Reading a binding site on a phage connector protein, one mutant at a time

The target is a phage gp6-like head-tail connector protein, one of a family that helps join a virus's head to its tail. The binder is an antibody Fv, made of a heavy variable domain (VH) and a light variable domain (VL). Both the structures and the binding outcomes described here are computed from models of the two partners together; none of them has been measured.

Target sequence: MDELLKEFKARMKIYHSSEDDNLKMILAASKEEIQSLVGMFDLTEYPRGKELIFERGRYAYNDQLEYFYPNFQESILNISIDLMSAGEDNGN
Starting design, VH then VL: VH: QVQLQQSGDDLVKPGASVKLSCKASGYTPTSRFMDWIKQRPGQGLEWIGRIFIRLGWVYYNEIFKGKATLTVDISSSTAYIQLSSLSSEDSAVYFCARFGDFIAFPAYWGQGTSVTVSS VL: DIQMTQSPASLSASVGETVTITCRTSGDVGNRLAWYQQKQGKSPQLLVYNANKLVDGVPSRFSGSGSVTQYTLKISSLQPEDFGNYYCQHNYGSYVTFGGGTKVEIK

Modelled complex:
Amino acid sequence: MDELLKEFKARMKIYHSSEDDNLKMILAASKEEIQSLVGMFDLTEYPRGKELIFERGRYAYNDQLEYFYPNFQESILNISIDLMSAGEDNGN
Amino acid sequence: QVQLQQSGDDLVKPGASVKLSCKASGYTPTSRFMDWIKQRPGQGLEWIGRIFIRLGWVYYNEIFKGKATLTVDISSSTAYIQLSSLSSEDSAVYFCARFGDFIAFPAYWGQGTSVTVSS
Amino acid sequence: DIQMTQSPASLSASVGETVTITCRTSGDVGNRLAWYQQKQGKSPQLLVYNANKLVDGVPSRFSGSGSVTQYTLKISSLQPEDFGNYYCQHNYGSYVTFGGGTKVEIK
Repeated sequence: MDELLKEFKARMKIYHSSEDDNLKMILAASKEEIQSLVGMFDLTEYPRGKELIFERGRYAYNDQLEYFYPNFQESILNISIDLMSAGEDNGN
Repeated sequence: QVQLQQSGDDLVKPGASVKLSCKASGYTPTSRFMDWIKQRPGQGLEWIGRIFIRLGWVYYNEIFKGKATLTVDISSSTAYIQLSSLSSEDSAVYFCARFGDFIAFPAYWGQGTSVTVSS
Repeated sequence: DIQMTQSPASLSASVGETVTITCRTSGDVGNRLAWYQQKQGKSPQLLVYNANKLVDGVPSRFSGSGSVTQYTLKISSLQPEDFGNYYCQHNYGSYVTFGGGTKVEIK
């Protein structure tokens, strides 16, 4: 979580720590939702899935979450199918 | 195992619409989609589209846009296809299908519904 | 979109013969290719997925092979219950395409 938060803040260009608790909550919610849609994956081994987590987090932070899903509809589909095709060894 | 039970065969007039159903039962731990496939008499299989069950998102084969409308009722575990402005080209068997367990291909198929468009 | 060409369109063979069906794709489908059998008046049944993986319960006389743009279904020692139609199908990207089909008739 702390490494994930650090990376997220860098992408968001957030250089202070006053929002860290809120950002952690956004990232936790984003991670849970994305993995429930596309399946479980290791964030260090699957950059495409991590990108979805960060993008949902960015939309949520900017109060634009309703626009995330239509904008990423194709990515969510492709990643979900890709994880099923690759997932014989990655069931947890 | 997933069982897919489709609605009964229909005889319809040109220009009408028809709505076919596909009720899912049983356990599907990994499947997120329902596919629809058309097969005209003596012809091959033609993919119509795919619905993401949880979100209701539909991915259409371009040639079926405007012809077919895919929907799902999660509370009844039932998927639907509505076919509009029916013509003789729409006379076919329509299948619903879902992915297999940890298989990213349609593996559970309904029995098919025959639609006959006659004047 | 990726186009699929399945050949032959039909074949006749005797029981015990080995037959081969080929599916060519217009682009690399990353081994996301499946083979189906459809008997007269029945729903399709999945035989092979991911190019070469046999579905549990499918007889071992069925095998899939190939990669990139050329894929093959082989039926060794053809049995009377194997006649019917066979289809390849890709599931690459957001789109699905079936091959045109191969009718297998027993002499």

Residues are numbered sequentially along each chain, so the numbers may differ from standard antibody schemes.

The starting design sits mostly on the target's helices. In VH, F52, R54 and L55 of CDR-H2 gather around the target's L37, and R54 also forms a salt bridge with the target's E33 and a hydrogen bond with its S36. R32 of CDR-H1 hydrogen-bonds to the backbone of L37. Further along, VH W57 covers the target's Y69, Q73 and I76, the side chain of Y59 hydrogen-bonds to the backbone of Q73, and F33 rests on L77. F99 and A104 of CDR-H3 meet M84. VL contributes R32, which pairs with the target's D82, and K53, which lies against E88. Each mutant below is compared with the incumbent, meaning the best design so far.

My supervisor asked me to check this first one, so I would be grateful for your help: is the VH F99->W mutant a better binder than the incumbent? No, it is predicted to be a poorer one, and the starting design remains the incumbent. F99 lies in CDR-H3 against the target's M84. Tryptophan is also aromatic and hydrophobic, so the chemistry looks suitable, yet the model finds no reliable placement for it. Its larger size may be hard to fit in these surroundings, though the contacts do not prove it.

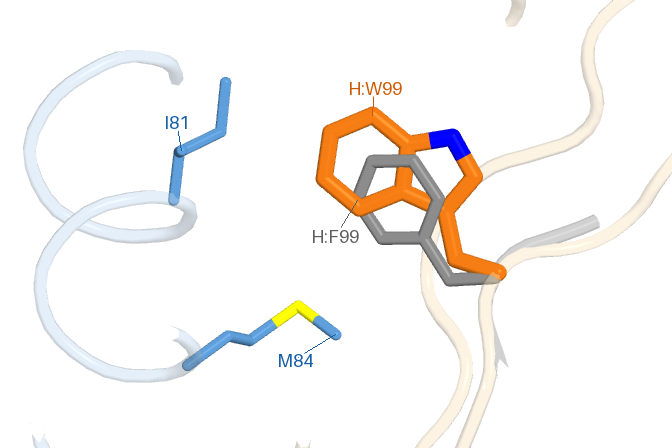
VH F99->W, with the old side chain in gray, the new one in orange and the target's I81 and M84 in blue. Only one of the repeated predictions is pictured each time, with dashes for its possible hydrogen bonds; some don't hold up in repeat predictions, and the text doesn't count them.

Does VH I103->D render the binder less effective at binding the target? Yes, less effective, according to the prediction, so the incumbent stays. I103, also in CDR-H3, only grazes the target's M84. Aspartate puts a negative charge where there was a hydrophobic side chain, probably a poor match for a neighbor like methionine. The modelled position of D103 is too uncertain to show what it touches.

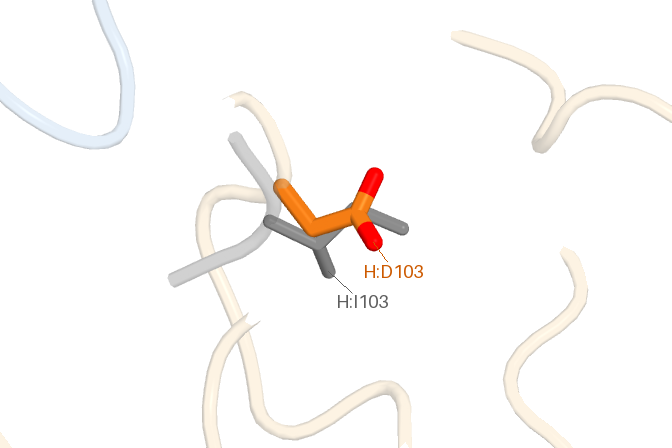
VH I103->D in close-up, with no target residue near enough to be drawn.

Would VH F52->L and F99->D, combined with VL R32->I and Y49->I, be considered an affinity-maturing change? No, the prediction is that it erodes affinity, and the incumbent is kept. Before the change, VH F52 covers the target's L37, VH F99 meets M84, and VL R32 packs on I81 and pairs with D82. VL Y49, a framework residue, just reaches E88. None of the four new side chains is placed with confidence. Isoleucine has no charge with which to answer D82, which is one likely cost, but four replacements made together cannot be judged separately.

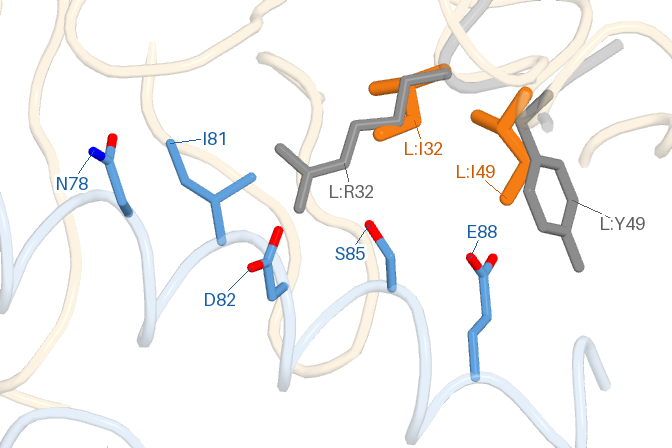
VL R32->I and Y49->I beside the target's N78, I81, D82, S85 and E88.

Can you tell me, please, whether binding gets worse or better with VH F33->Y, W57->F, V58->I and F102->N? Better, most likely, by the model's reckoning, and all four replacements are carried forward in a new incumbent. Y33 still rests on the target's L77. F57 keeps Y69 and Q73 but gives up I76, while I58 stays at the edge of Q73, much as valine did. N102 lightly touches M84 and now E88 as well. Elsewhere in VH, L55 gains contact with Y69 and A104 with I81. Those extra hydrophobic contacts may help, but nothing here shows which replacement deserves the credit.

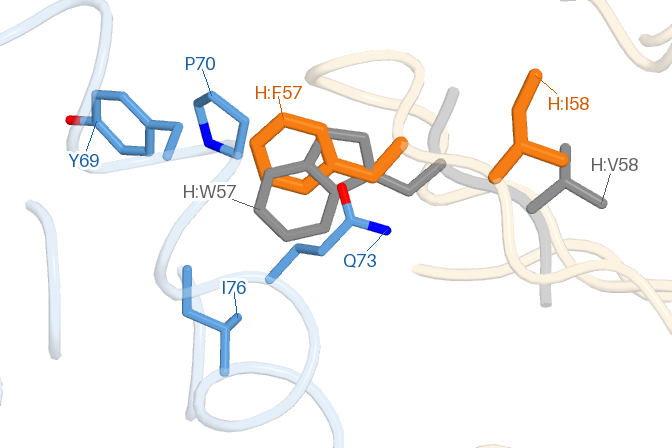
VH W57->F and V58->I beside the target's Y69, P70, Q73 and I76.

Does the pair VH R54->Y and Y59->P leave binding intact? No, it is predicted to impair binding severely, and the incumbent holds. R54 had a salt bridge with the target's E33 and a hydrogen bond with S36. Y59 used its side chain to hydrogen-bond to the backbone of Q73, and also packed on Q73 and L77. Neither newcomer has a dependable modelled position. Tyrosine cannot replace arginine's positive charge, and proline has neither the ring nor the hydroxyl of tyrosine, so both losses plausibly matter; their shares are unknown.

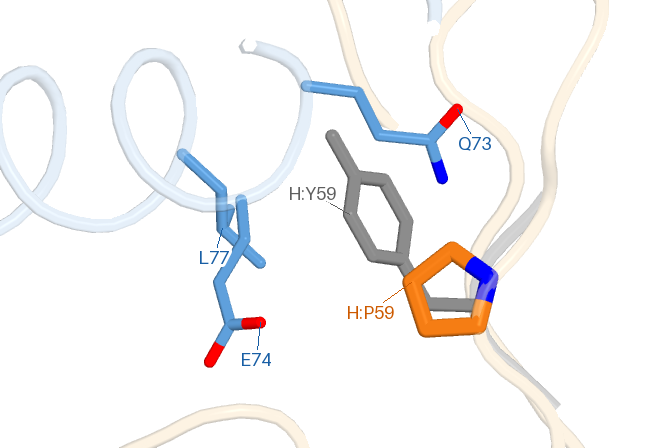
VH Y59->P, laid onto the earlier design's pose, near the target's Q73, E74 and L77.

Is the mutant with VH F99->W and VL N91->I worth synthesizing if my goal is tighter binding? Yes, likely worth it: tighter binding is predicted, and both replacements join the incumbent. W99 now packs on the target's L77, I81 and M84, where F99 met only M84. I91, in CDR-L3, skims I81 as asparagine did. VH F57 regains I76, while VH R32 loses its hydrogen bond and its packing at L37. The broad aromatic surface of tryptophan probably suits this hydrophobic patch. Yet the same replacement fared worse alone in the starting design, so its value seems to depend on its surroundings, and the contacts do not reveal which neighbor makes the difference.

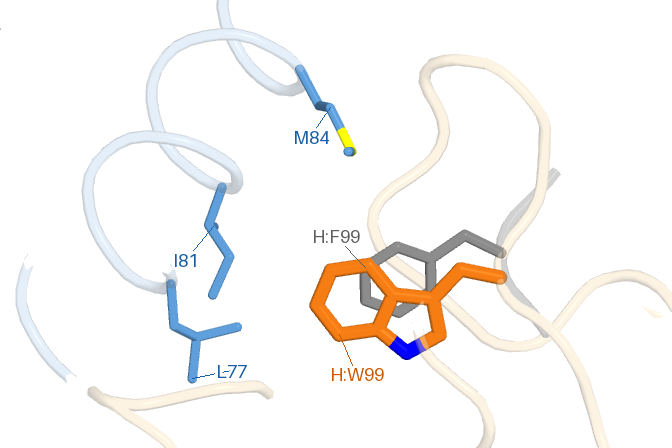
VH F99->W beside the target's L77, I81 and M84.

My supervisor has another for us: is the mutant with VH Y33->A and L55->N a better binder than the incumbent? No, it is predicted to be a far poorer one, and the incumbent is unchanged. Y33 packs on the target's L77, and L55 on L37 and Y69. Alanine offers much less surface than tyrosine, and asparagine is polar where leucine was hydrophobic, so lost packing is a reasonable suspicion. The model is unsure where either new side chain goes, and the pair cannot be separated.

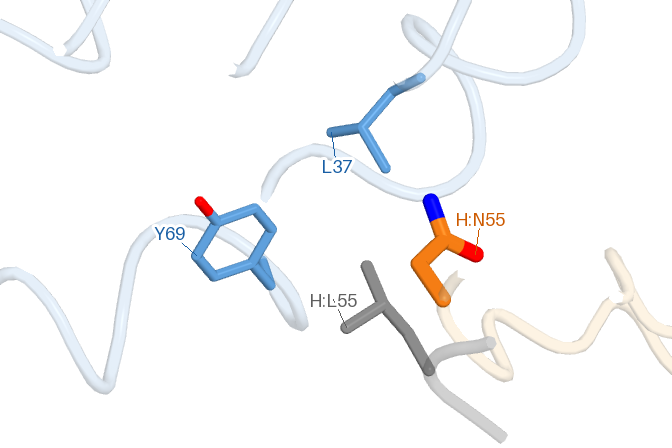
VH L55->N beside the target's L37 and Y69.

Do VH S31->D, R50->S, I58->V and Y59->F together render the binder less effective? Yes, much less effective, the prediction says, and the incumbent survives. S31 and R50 make only slight contact, with the target's S36 and L77. I58 hydrogen-bonds to Q73 through its own backbone, whereas Y59 uses its side chain to reach the backbone of Q73 and also packs on Q73, E74 and L77. Phenylalanine keeps the ring of Y59 but lacks the hydroxyl, so that side-chain hydrogen bond cannot form. This may be part of the trouble, though three other replacements came with it and none of the four is confidently placed.

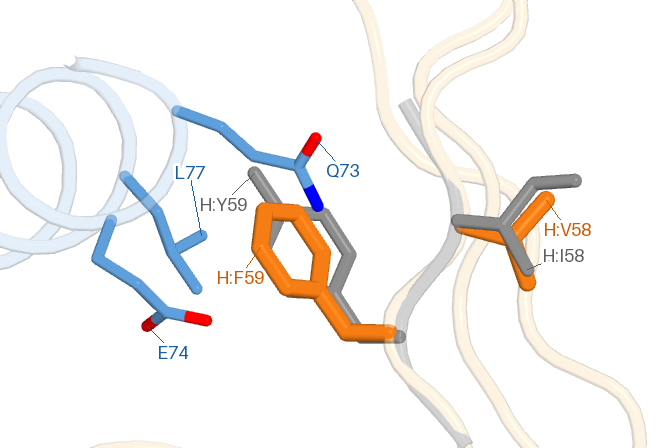
VH Y59->F and I58->V, laid onto the earlier design's pose, near the target's Q73, E74 and L77.

Would VH R54->M and W99->L, with VL D56->Y and S94->N, count as affinity maturation? No, affinity is predicted to erode badly, and the incumbent stands. R54 bonds to the target's E33 and S36 and packs on L37; W99 covers L77, I81 and M84; VL S94 hydrogen-bonds to E74. VL D56 has no lasting contact to lose. Methionine can still be hydrophobic near L37 but has no charge for E33, a likely weakness. With all four new side chains poorly resolved, the blame stays shared.

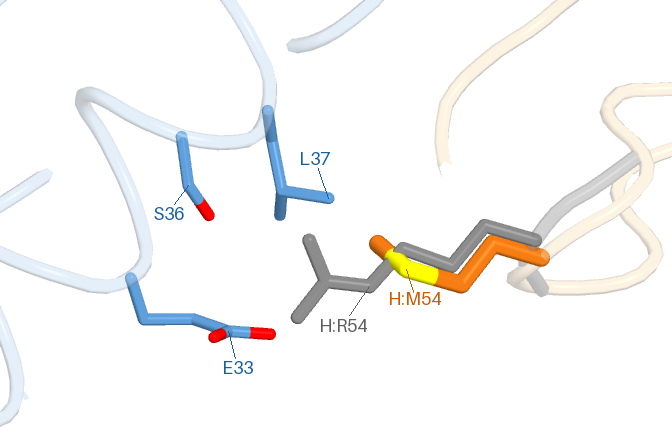
VH R54->M, laid onto the earlier design's pose, near the target's E33, S36 and L37.

Does binding get worse or better with VH R50->I, L55->F and D101->Y plus VL Y49->F? Worse, most likely, and by a wide margin in the prediction; the incumbent is retained. Only L55 has substantial contacts, with the target's L37 and Y69. R50 brushes L77, while D101 and VL Y49 have no stable partner on the target. Phenylalanine is hydrophobic like leucine but bulkier, so it may not fit the same space. Beyond that, the contacts do not explain so large a drop.

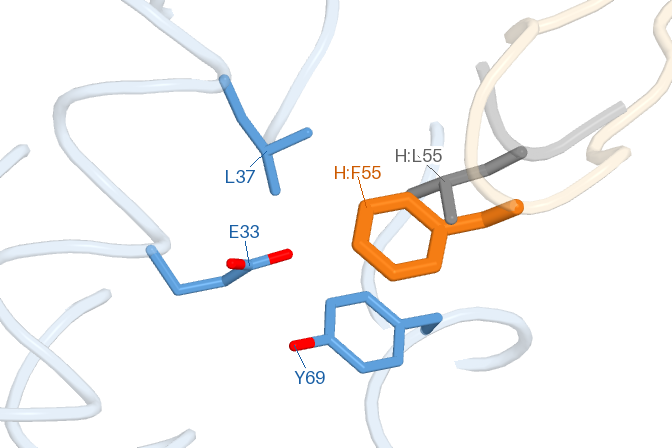
VH L55->F beside the target's E33, L37 and Y69.

Does VL S94->L, on its own, leave binding intact? No, it is predicted to impair binding greatly, and serine stays in the incumbent. S94, in CDR-L3, hydrogen-bonds to the target's E74. Leucine is placed with confidence here, packing on E74 and L77, but its side chain cannot form a hydrogen bond. VH Y59 also loses its packing on E74. The likely lesson is that added hydrophobic contact does not make up for a lost polar partner beside a charged glutamate.

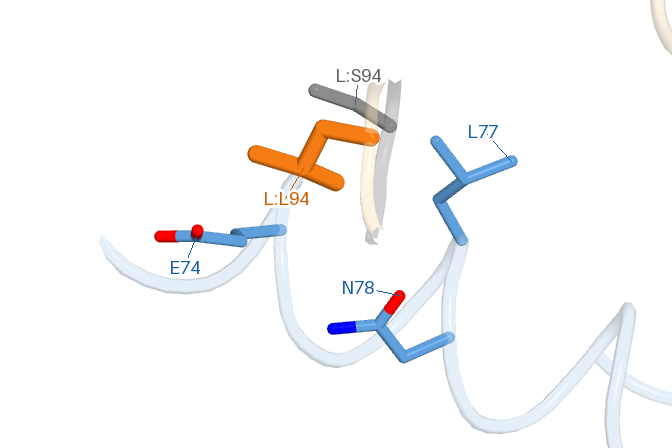
VL S94->L beside the target's E74, L77 and N78.

Is the mutant with VH F57->D and VL Y49->W, N50->I and D56->K worth synthesizing for tighter binding? No, it probably binds much worse, on the model's evidence, and the incumbent remains. F57 packs on the target's Y69, Q73 and I76. VL N50 lightly touches M84 and S85, while VL Y49 and D56 have no steady contact. Aspartate replaces an aromatic ring with a small charged group, which probably suits Y69 and I76 poorly. The other three replacements could also contribute, and none of the four settles into a trustworthy position.

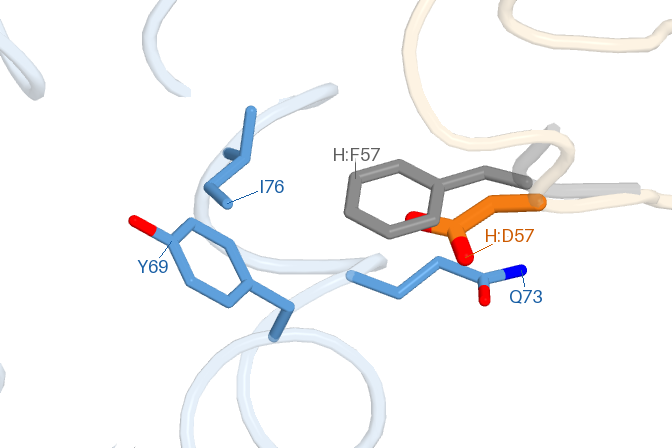
VH F57->D, laid onto the earlier design's pose, near the target's Y69, Q73 and I76.

Here is one more my supervisor wants checked: does the mutant with VH F52->I and Y59->Q bind better than the incumbent? No, it is predicted to bind far more poorly, so neither replacement is kept. F52 packs on the target's L37, and Y59 combines its hydrogen bond to the backbone of Q73 with packing on Q73, E74 and L77. Isoleucine and glutamine both lack an aromatic ring, so lost ring packing may be the common problem. The modelled positions are too vague to divide the damage.

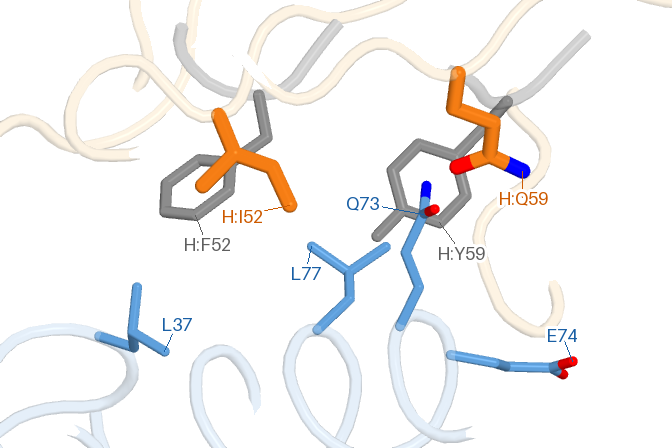
VH Y59->Q and F52->I beside the target's L37, Q73, E74 and L77.

Does VH S31->T render the binder less effective? No; it is predicted to be about equally effective, and the incumbent keeps its serine. T31 lightly touches the target's S36 and L37, where S31 touched only S36. Meanwhile VH R54 loses its hydrogen bond to S36 and its packing on L37, though its salt bridge with E33 is not among the losses. Serine and threonine are both small and carry a hydroxyl, which fits the modest effect.

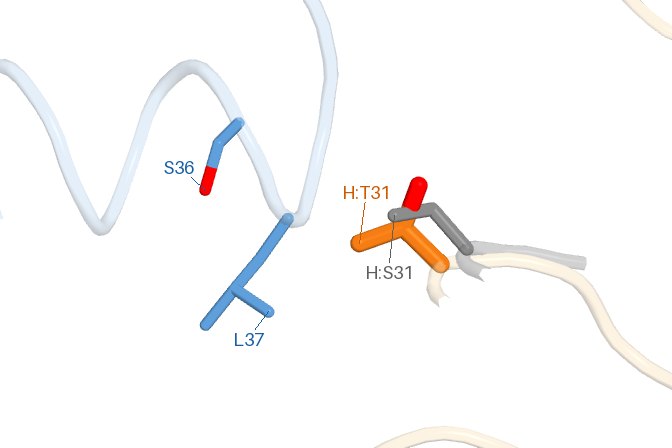
VH S31->T beside the target's S36 and L37.

Would VL Y92->G be considered an affinity-maturing change? Yes, it is predicted to mature affinity, and glycine enters the incumbent. Y92, in CDR-L3, has no steady contact with the target, and neither does G92. The gains lie nearby: VL N31 now hydrogen-bonds to the backbone of the target's S85, and VL I91 packs on I81. Removing a bulky side chain may let the neighboring residues settle closer, although the contacts show only the result.

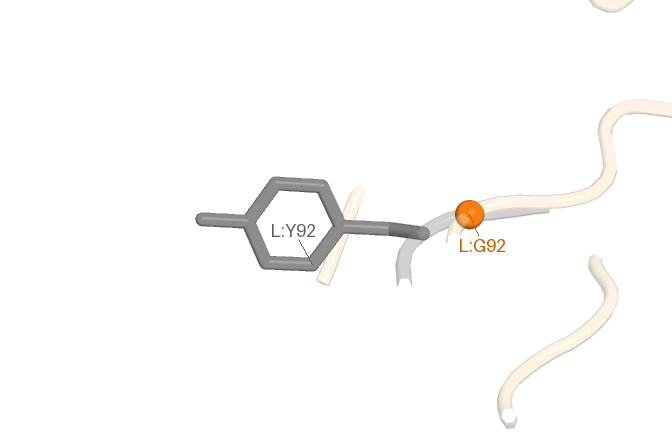
VL Y92->G in close-up, with no target residue near enough to be drawn.

That last incumbent is the overall best. It carries VH F33->Y, W57->F, V58->I, F99->W and F102->N, with VL N91->I and Y92->G. It is predicted to bind far better than the starting design, though the model is only moderately confident in its interface.

Final design, VH then VL: VH: QVQLQQSGDDLVKPGASVKLSCKASGYTPTSRYMDWIKQRPGQGLEWIGRIFIRLGFIYYNEIFKGKATLTVDISSSTAYIQLSSLSSEDSAVYFCARWGDNIAFPAYWGQGTSVTVSS VL: DIQMTQSPASLSASVGETVTITCRTSGDVGNRLAWYQQKQGKSPQLLVYNANKLVDGVPSRFSGSGSVTQYTLKISSLQPEDFGNYYCQHIGGSYVTFGGGTKVEIK

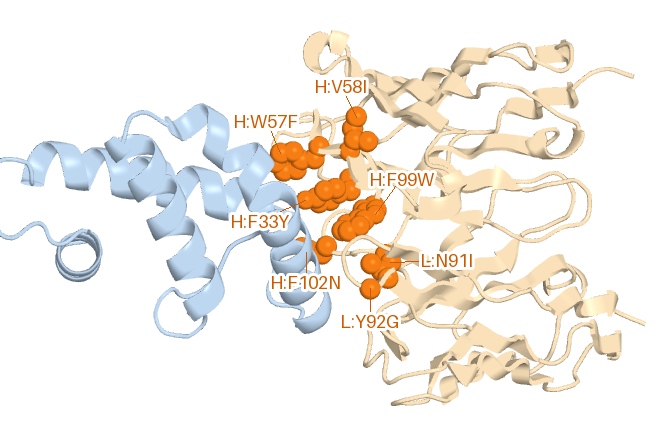
The whole final complex, with the target in pale blue, the binder in pale orange and the side chains that differ from the start as orange spheres.

What does this target want from a binder? Around its E33 and L37, the predictions favor arginine at VH 54, for charge, with phenylalanine at 52 and leucine at 55 for packing. Every alternative tried at these three positions lost, but always in company, so each preference is likely rather than proven. Along Y69, Q73 and I76, VH 57 suits an aromatic residue: tryptophan and phenylalanine both appear in successful designs, while aspartate appears in a failed one. VH 59 seems to need tyrosine's ring and hydroxyl together, since proline, phenylalanine and glutamine all came with large losses, again alongside other changes.

Over L77, I81 and M84, the predictions favor an aromatic at VH 33 and tryptophan at VH 99, the latter only in the improved surroundings. On the VL side, they favor arginine at 32 facing D82, serine at 94 near E74, and a small residue at 92. The clearest warnings come from single replacements: avoid a negative charge at VH 103, and do not trade the serine at VL 94 for a hydrophobic leucine.